Designing a nanobody against a DUF1033 family protein

The target is a DUF1033 family protein: MYRVVTMYGTDEPWWFFDGWKEDIVSVDEFDDFYKALKYYKKEWFEMAENYKEFTSKSGLQTAFWKNGDEEWCEDCVGYLQRYHSIALLEDWHAIPLEKKRSGYSKKSGELPERFCSMKTEN

The starting binder is a nanobody of 118 residues: EVQLVESGGGLVQPGGSLTLSCAASGFTFGPVPMAWYRQAPGKKRELVAGVSIKGRTLYMDSVKGRFTISRDNAKNSVYLQMNSLRAEDTAVYYCAAYVSGSDIEEYWGQGTLVTVSS

Modelled complex:
């Protein structure tokens, strides 16, 4: 089962912190990966028409945002960026390594990515 | 200057417990996701646990139910409570911060050694 989910919240779609499903806005299910991928691309381009800032990952997860779409966090004593996100999932999990697509790895503008992968320093 | 200082490592018997602490400075702590990683000799560094800006958590499968990550924004600190320790948990544990807004997106501390041995 493949799922294309859309999300809205203050966490990017690749973390999968506990309770992450609370951020889900919509779920579309597919029995075929390429049908799911076609749908993911369609939703991606529709989102890109509305939001110019994004980070897209090879794992078929993208966070879109507008600068200034923020919420106050009392515990953080600060403003948190909100993200409109899209992810293609296999059985509610990130897709496996062999399905990752390097051509989908890209980001907009100059806004730094928080971190897209775990990397060991030399 | 971003600084992360880990503490609380040591030698412990299997089944024992330790609490690791990470004190952060040089950045606004609250809106920054934090994580613990570990590296055993001859192995790649691996994610152990993460805590989001709103307190949501994640854990690697092998530590679920034994380890608890938490954060205290008033003290600019993140903690890892490790229970039911096993020899396979022996590693240097690193605190990590994911700071945005500059070329500096990822910071690591110097690490604290945890040895689980009978």
């Amino acid at each position: 089962m493949y799922r294309v989910v859309t999300m809205y919240g203050t966490d990017e779609p690749w973390w999968f912190f506990d309770g992450w499903k609370e951020d889900i806005v919509s779920v579309d299910e597919f029995d075929d990966f390429y049908k799911a991928l076609k749908y993911y691309k369609k939703e991606w381009f529709e989102m890109a028409e509305n939001y110019k800032e994004f980070t897209s990952k090879s794992g078929l997860q993208t966070a879109f945002w507008k600068n200034g779409d923020e919420e106050w966090c009392e515990d953080c004593v600060g403003y948190l960026q909100r993200y409109h996100s899209i992810a293609l999932l296999e059985d509610w999990h990130a897709i496996p390594l062999e399905k990752k697509r390097s051509g989908y790895s890209k980001k907009s503008g100059e806004l730094p990515e928080r971190f897209c992968s775990m990397k060991t320093e030399n | 200057e971003v600084q992360l200082v880990e503490s609380g490592g040591g030698l412990v018997q299997p089944g024992g417990s330790l609490t690791l602490s990470c004190a952060a400075s040089g950045f606004t702590f609250g809106p920054v996701p934090m994580a613990w990683y570990r590296q055993a000799p001859g192995k790649k560094r691996e994610l152990v646990a993460g805590v989001s800006i709103k307190g949501r958590t994640l854990y690697m499968d092998s530590v679920k139910g034994r380890f608890t990550i938490s954060r205290d924004n008033a003290k600019n600190s993140v903690y890892l409570q490790m229970n039911s320790l096993r020899a396979e948990d022996t590693a240097v544990y690193y605190c990590a911060a994911y700071v945005s807004g500059s070329d500096i997106e990822e910071y690591w501390g110097q690490g604290t050694l945890v040895t689980v041995s009978s």

The site combines acidic target residues (D11, D18, E22, D23, E71, D75) with hydrophobic ones (W15, F17, L80), and the nanobody meets it mainly through its CDR2 loop. Residues are numbered sequentially along each chain, without an antibody numbering scheme. All structures and binding outcomes here are computed predictions, not measurements. Each round makes substitutions in the template, the best binder so far.

1. Problem: What would you expect from G30→S in CDR1? Solution: Expect stronger predicted binding. G30 only grazes target C76, whereas serine hydrogen-bonds to the backbone of target Y79, which may anchor the loop. The binder shifts, giving up K54's contact with target T10 and N73's hydrogen bond to the target D75 backbone. S30 joins the template.

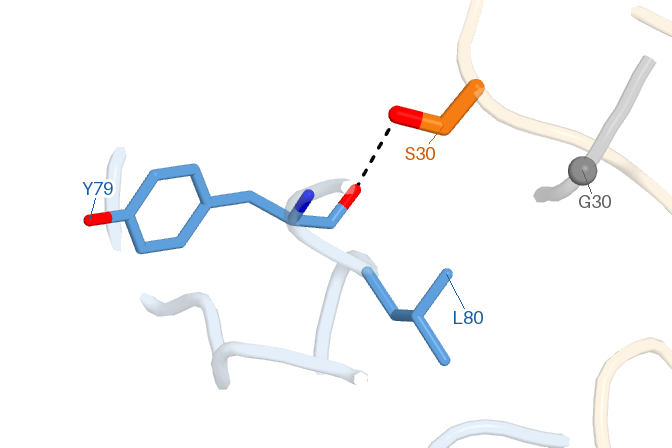
G30→S near target Y79 and L80, with the old binder overlaid on the new pose, the old side chain gray, the new one orange and target residues blue. Each close-up shows one of several predicted models, with close polar atoms joined by dashes; the text follows the consensus of the predictions, so the two can differ.

2. Problem: How does binding shift, if at all, with R56→S + L58→T in CDR2? Solution: It shifts downward in the prediction, so the template stays. Both positions still touch target F17, but R56's salt bridges to target D11, E22 and D23 vanish. T58 hydrogen-bonds to the backbone of target W15 and F16, and the repositioned binder gains contacts through A35 and I104, apparently too little compensation.

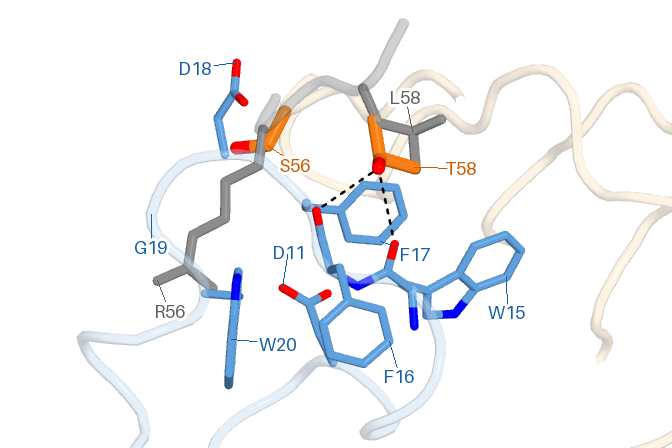
R56→S + L58→T with target D11 and W15 through W20.

3. Problem: Is binding impaired by S52→M + E105→R? Solution: Yes, severely, according to the prediction. In the template, S52 in CDR2 rests against target F17, and E105 in CDR3 brushes target R114. The variant cannot be placed reliably and is dropped; neither substitution can be blamed alone.

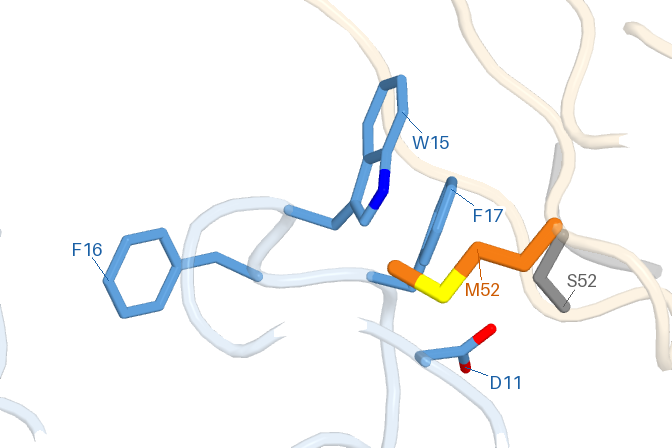
S52→M overlaid on the earlier pose, with target D11, W15, F16 and F17.

4. Problem: Suppose R56→S is introduced alone. What happens to binding? Solution: Predicted binding decreases sharply, leaving no dependable pose, and R56 stays. A short, neutral serine cannot replace arginine's three salt bridges. The milder loss in round 2 suggests that T58 cushions this substitution.

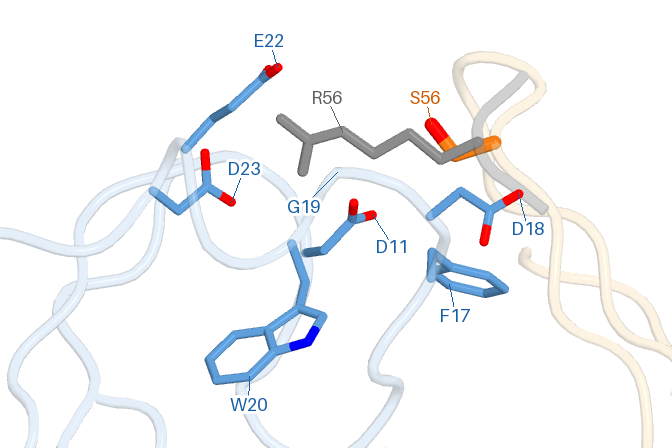
R56→S with target D11, F17, E22 and D23.

5. Problem: Is G55→H in CDR2 likely to harm binding? Solution: No, it is predicted to help. Glycine makes no lasting contact, while histidine reaches target D75, whose carboxylate is a good hydrogen-bond acceptor. As the pose adjusts, binder framework residue N73 also hydrogen-bonds to D75 and lies against it. H55 is carried forward.

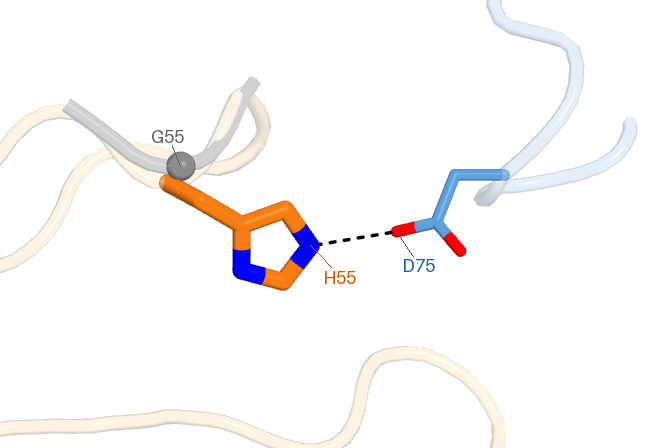
G55→H with target D75.

6. Problem: What would you expect from T57→F in CDR2? Solution: Expect weaker modelled binding, so T57 is kept. The backbone hydrogen bonds to target D18 survive, the ring adds packing against D18, and binder P33 meets target F17. These contacts do not explain the loss, though an aromatic ring may be a poor neighbour for aspartate.

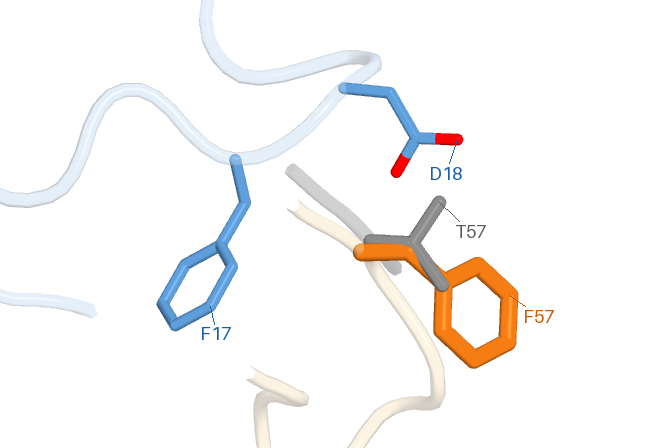
T57→F with target F17 and D18.

7. Problem: Which way, if any, does R56→I move binding? Solution: Far downward, as computed, and the template is unchanged. No trustworthy pose emerges. Isoleucine could in principle suit target F17, but it offers no charge to D11, E22 and D23, so hydrophobic bulk seems insufficient here.

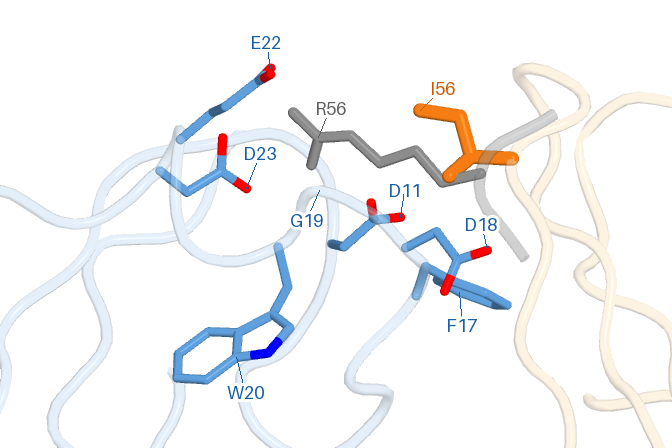
R56→I with target D11, F17, E22 and D23.

8. Problem: Does K54→V in CDR2 impair binding? Solution: Yes, the predicted loss is large, and K54 stays. Lysine forms a salt bridge with target E71 and lies against L80. Valine only skims target T10, D11 and L80, probably lacking both the reach and the charge this position needs.

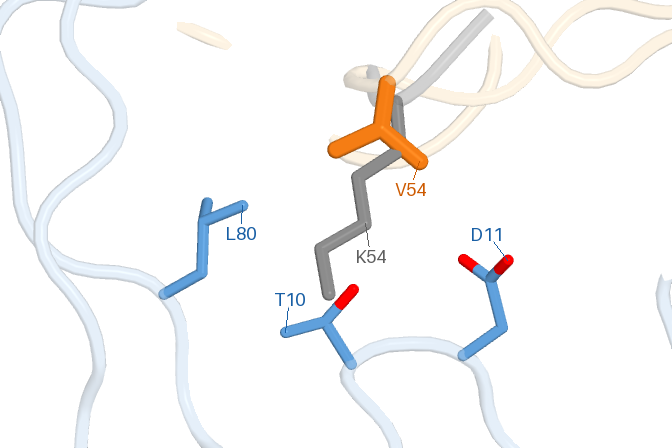
K54→V with target T10, D11 and L80, the old binder overlaid on the new pose.

9. Problem: What happens to binding if S52→Y is introduced? Solution: Predicted binding falls steeply, with no credible placement, so serine remains. S52 sits against target F17, and tyrosine may be too large for that space. Crowding would also fit the methionine of round 3, although that variant has a second substitution.

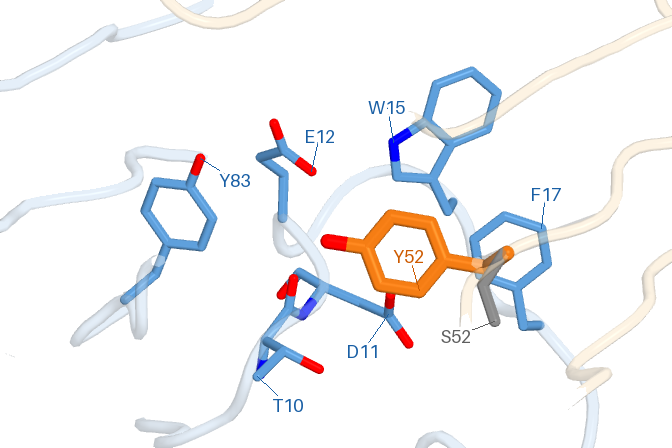
S52→Y overlaid on the earlier pose, with target D11, W15, F17 and Y83.

10. Problem: Is G50→Y in CDR2 likely to be harmful? Solution: Yes, it is predicted to weaken binding and is discarded. Glycine hardly reaches target F17, while tyrosine contacts both W15 and F17, and binder P33 meets F17 too. However, the binder moves and T57 loses one backbone hydrogen bond to target D18, which may outweigh the added packing.

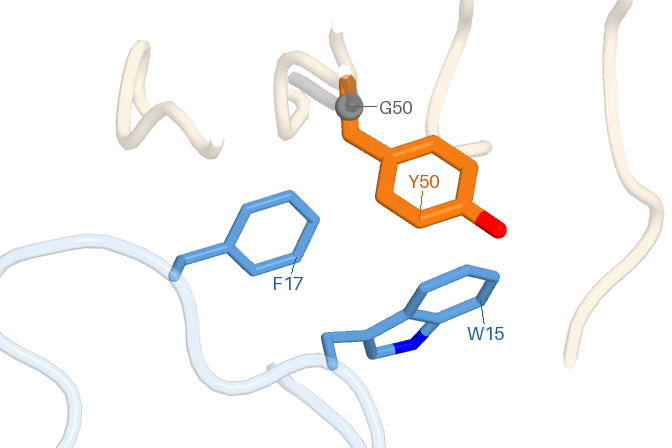
G50→Y with target W15 and F17.

11. Problem: What would you expect from R56→G? Solution: Expect much weaker computed binding, with no reliable pose, so the template stands. Glycine removes the whole side chain that pairs with the target's acidic cluster and leans on F17. It may also loosen CDR2.

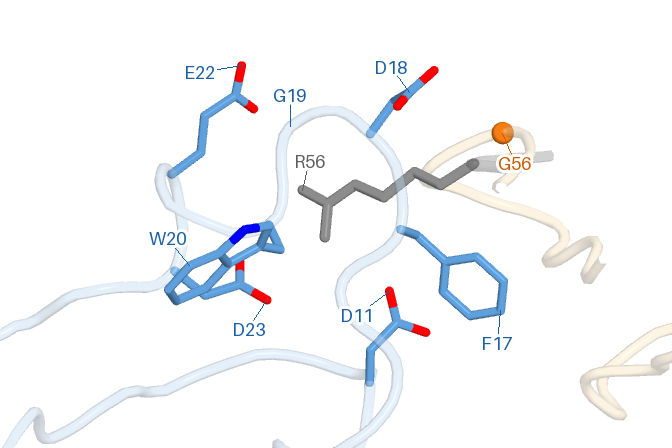
R56→G with target D11, F17, E22 and D23.

12. Problem: How does binding respond to R56→E + T57→N? Solution: It drops heavily in the prediction, and neither substitution is kept. The pose is too uncertain to read. Glutamate would plausibly repel target D11, E22 and D23, while asparagine could in principle keep T57's backbone bonds to target D18, but their effects are not separated.

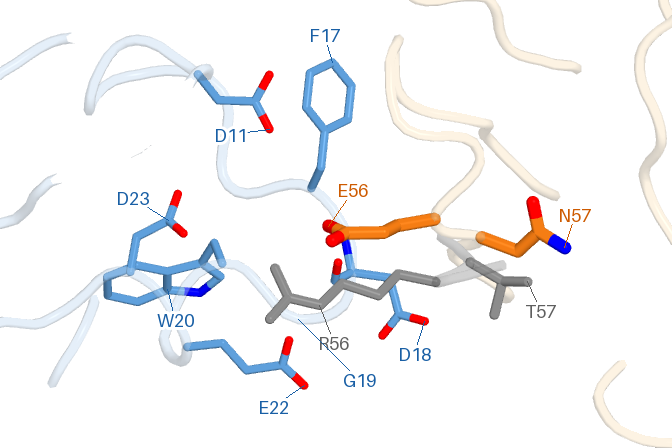
R56→E + T57→N with target D11, D18, E22 and D23.

13. Problem: Is binding impaired by R56→S now that the template carries H55? Solution: Yes, modelled binding is greatly impaired, and arginine stays. Serine still touches target F17, but the three salt bridges disappear, and in the shifted pose binder T57 loses a backbone hydrogen bond to target D18.

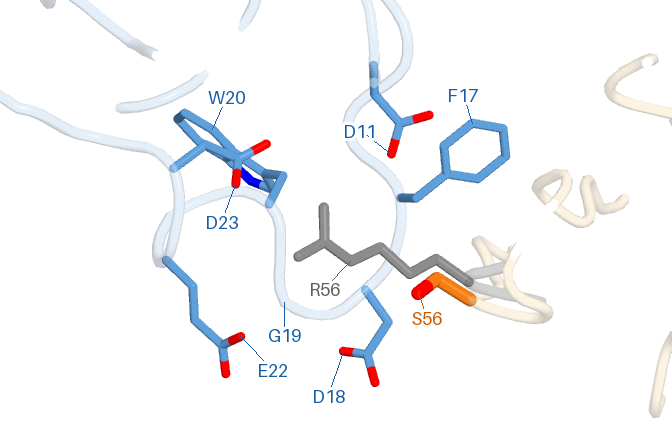
R56→S with target D11, F17, D18, E22 and D23.

14. Problem: Suppose H55→N is introduced. What happens to binding? Solution: Predicted binding decreases, so H55 is retained. Asparagine can donate hydrogen bonds, yet it makes no stable contact here, perhaps because it is shorter. The pose changes and binder N73 also lets go of target D75, undoing the contacts gained in round 5.

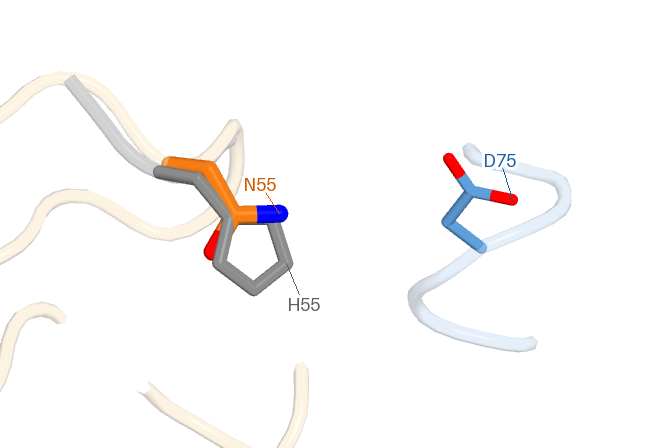
H55→N with target D75.

15. Problem: Is I104→T in CDR3 likely to harm binding? Solution: No, a benefit is predicted, and T104 enters the template. Isoleucine only grazes target K107, and threonine has no persistent target contact. The gain may be indirect, since the binder resettles with P31 against target L80.

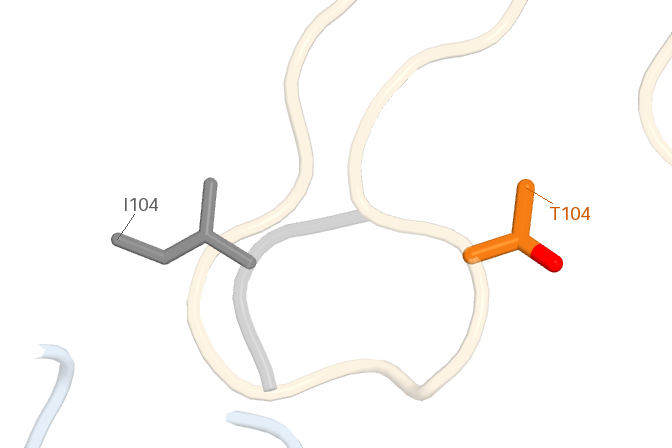
I104→T, the old binder overlaid on the new pose, with no target residue close enough to draw.

16. Problem: What would you expect from R56→S on the template carrying T104? Solution: Expect weaker predicted binding, so R56 remains. Serine keeps the contact with target F17 and hydrogen-bonds to the D18 backbone, while binder K54 regains target T10. These additions may soften the loss of the salt bridges without making up for it.

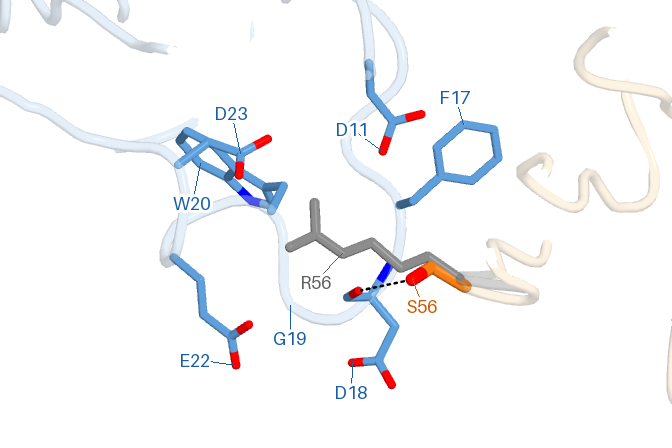
R56→S with target D11, F17, D18, E22 and D23.

17. Problem: How does binding shift, if at all, with F29→T + V32→G in CDR1? Solution: It shifts upward in the prediction, and both are adopted. Neither position touches the target steadily, before or after. In the new pose binder I53 gains target C76, while P31 leaves target C76 and L80 and S100 loses its hydrogen bond to target E12. The contacts do not explain the gain, and neither substitution can be credited alone.

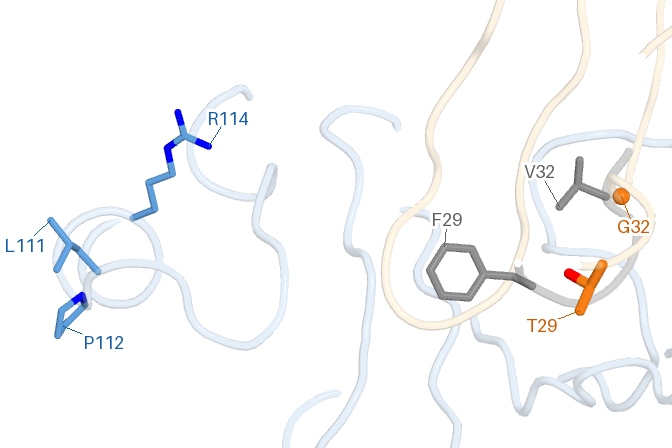
F29→T + V32→G with target L111, P112 and R114.

The best design overall carries F29→T + G30→S + V32→G + G55→H + I104→T. It is predicted to bind far better than the starting nanobody, through a confidently modelled interface.

Its sequence is: EVQLVESGGGLVQPGGSLTLSCAASGFTTSPGPMAWYRQAPGKKRELVAGVSIKHRTLYMDSVKGRFTISRDNAKNSVYLQMNSLRAEDTAVYYCAAYVSGSDTEEYWGQGTLVTVSS

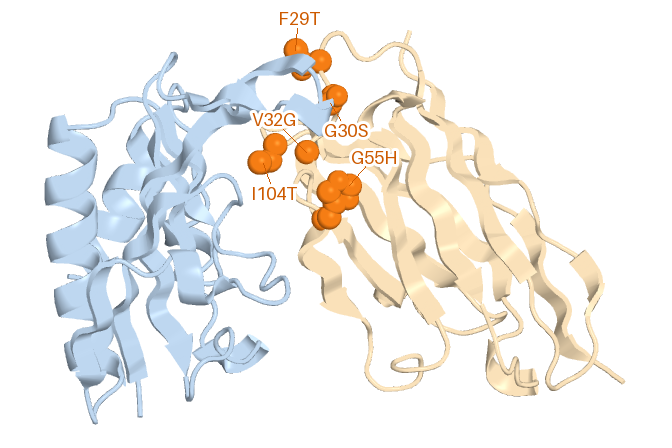
The final complex, with the target pale blue, the binder pale orange and side chains that differ from the start as orange spheres.

Against this target, the predictions favor a CDR2 that pairs positive charges and hydrogen-bond donors with the target's acids. Binder R56 bridges target D11, E22 and D23, and every replacement tried fares worse. Binder K54 supplies length and charge for target E71 and L80, H55 and framework N73 share target D75, and T57 holds target D18 through its backbone.

Around these, binder P33, S52, L58 and Y98 cover the target's W15 and F17 patch, and I53 lies against target C76 and L80. The predictions also favor serine at binder position 30, threonine at 104 and the T29 and G32 pair, the last three apparently acting indirectly. They disfavor losing the positive charge at 54 or 56, shortening H55, or placing aromatic bulk at 50, 52 or 57, even where that bulk adds contacts.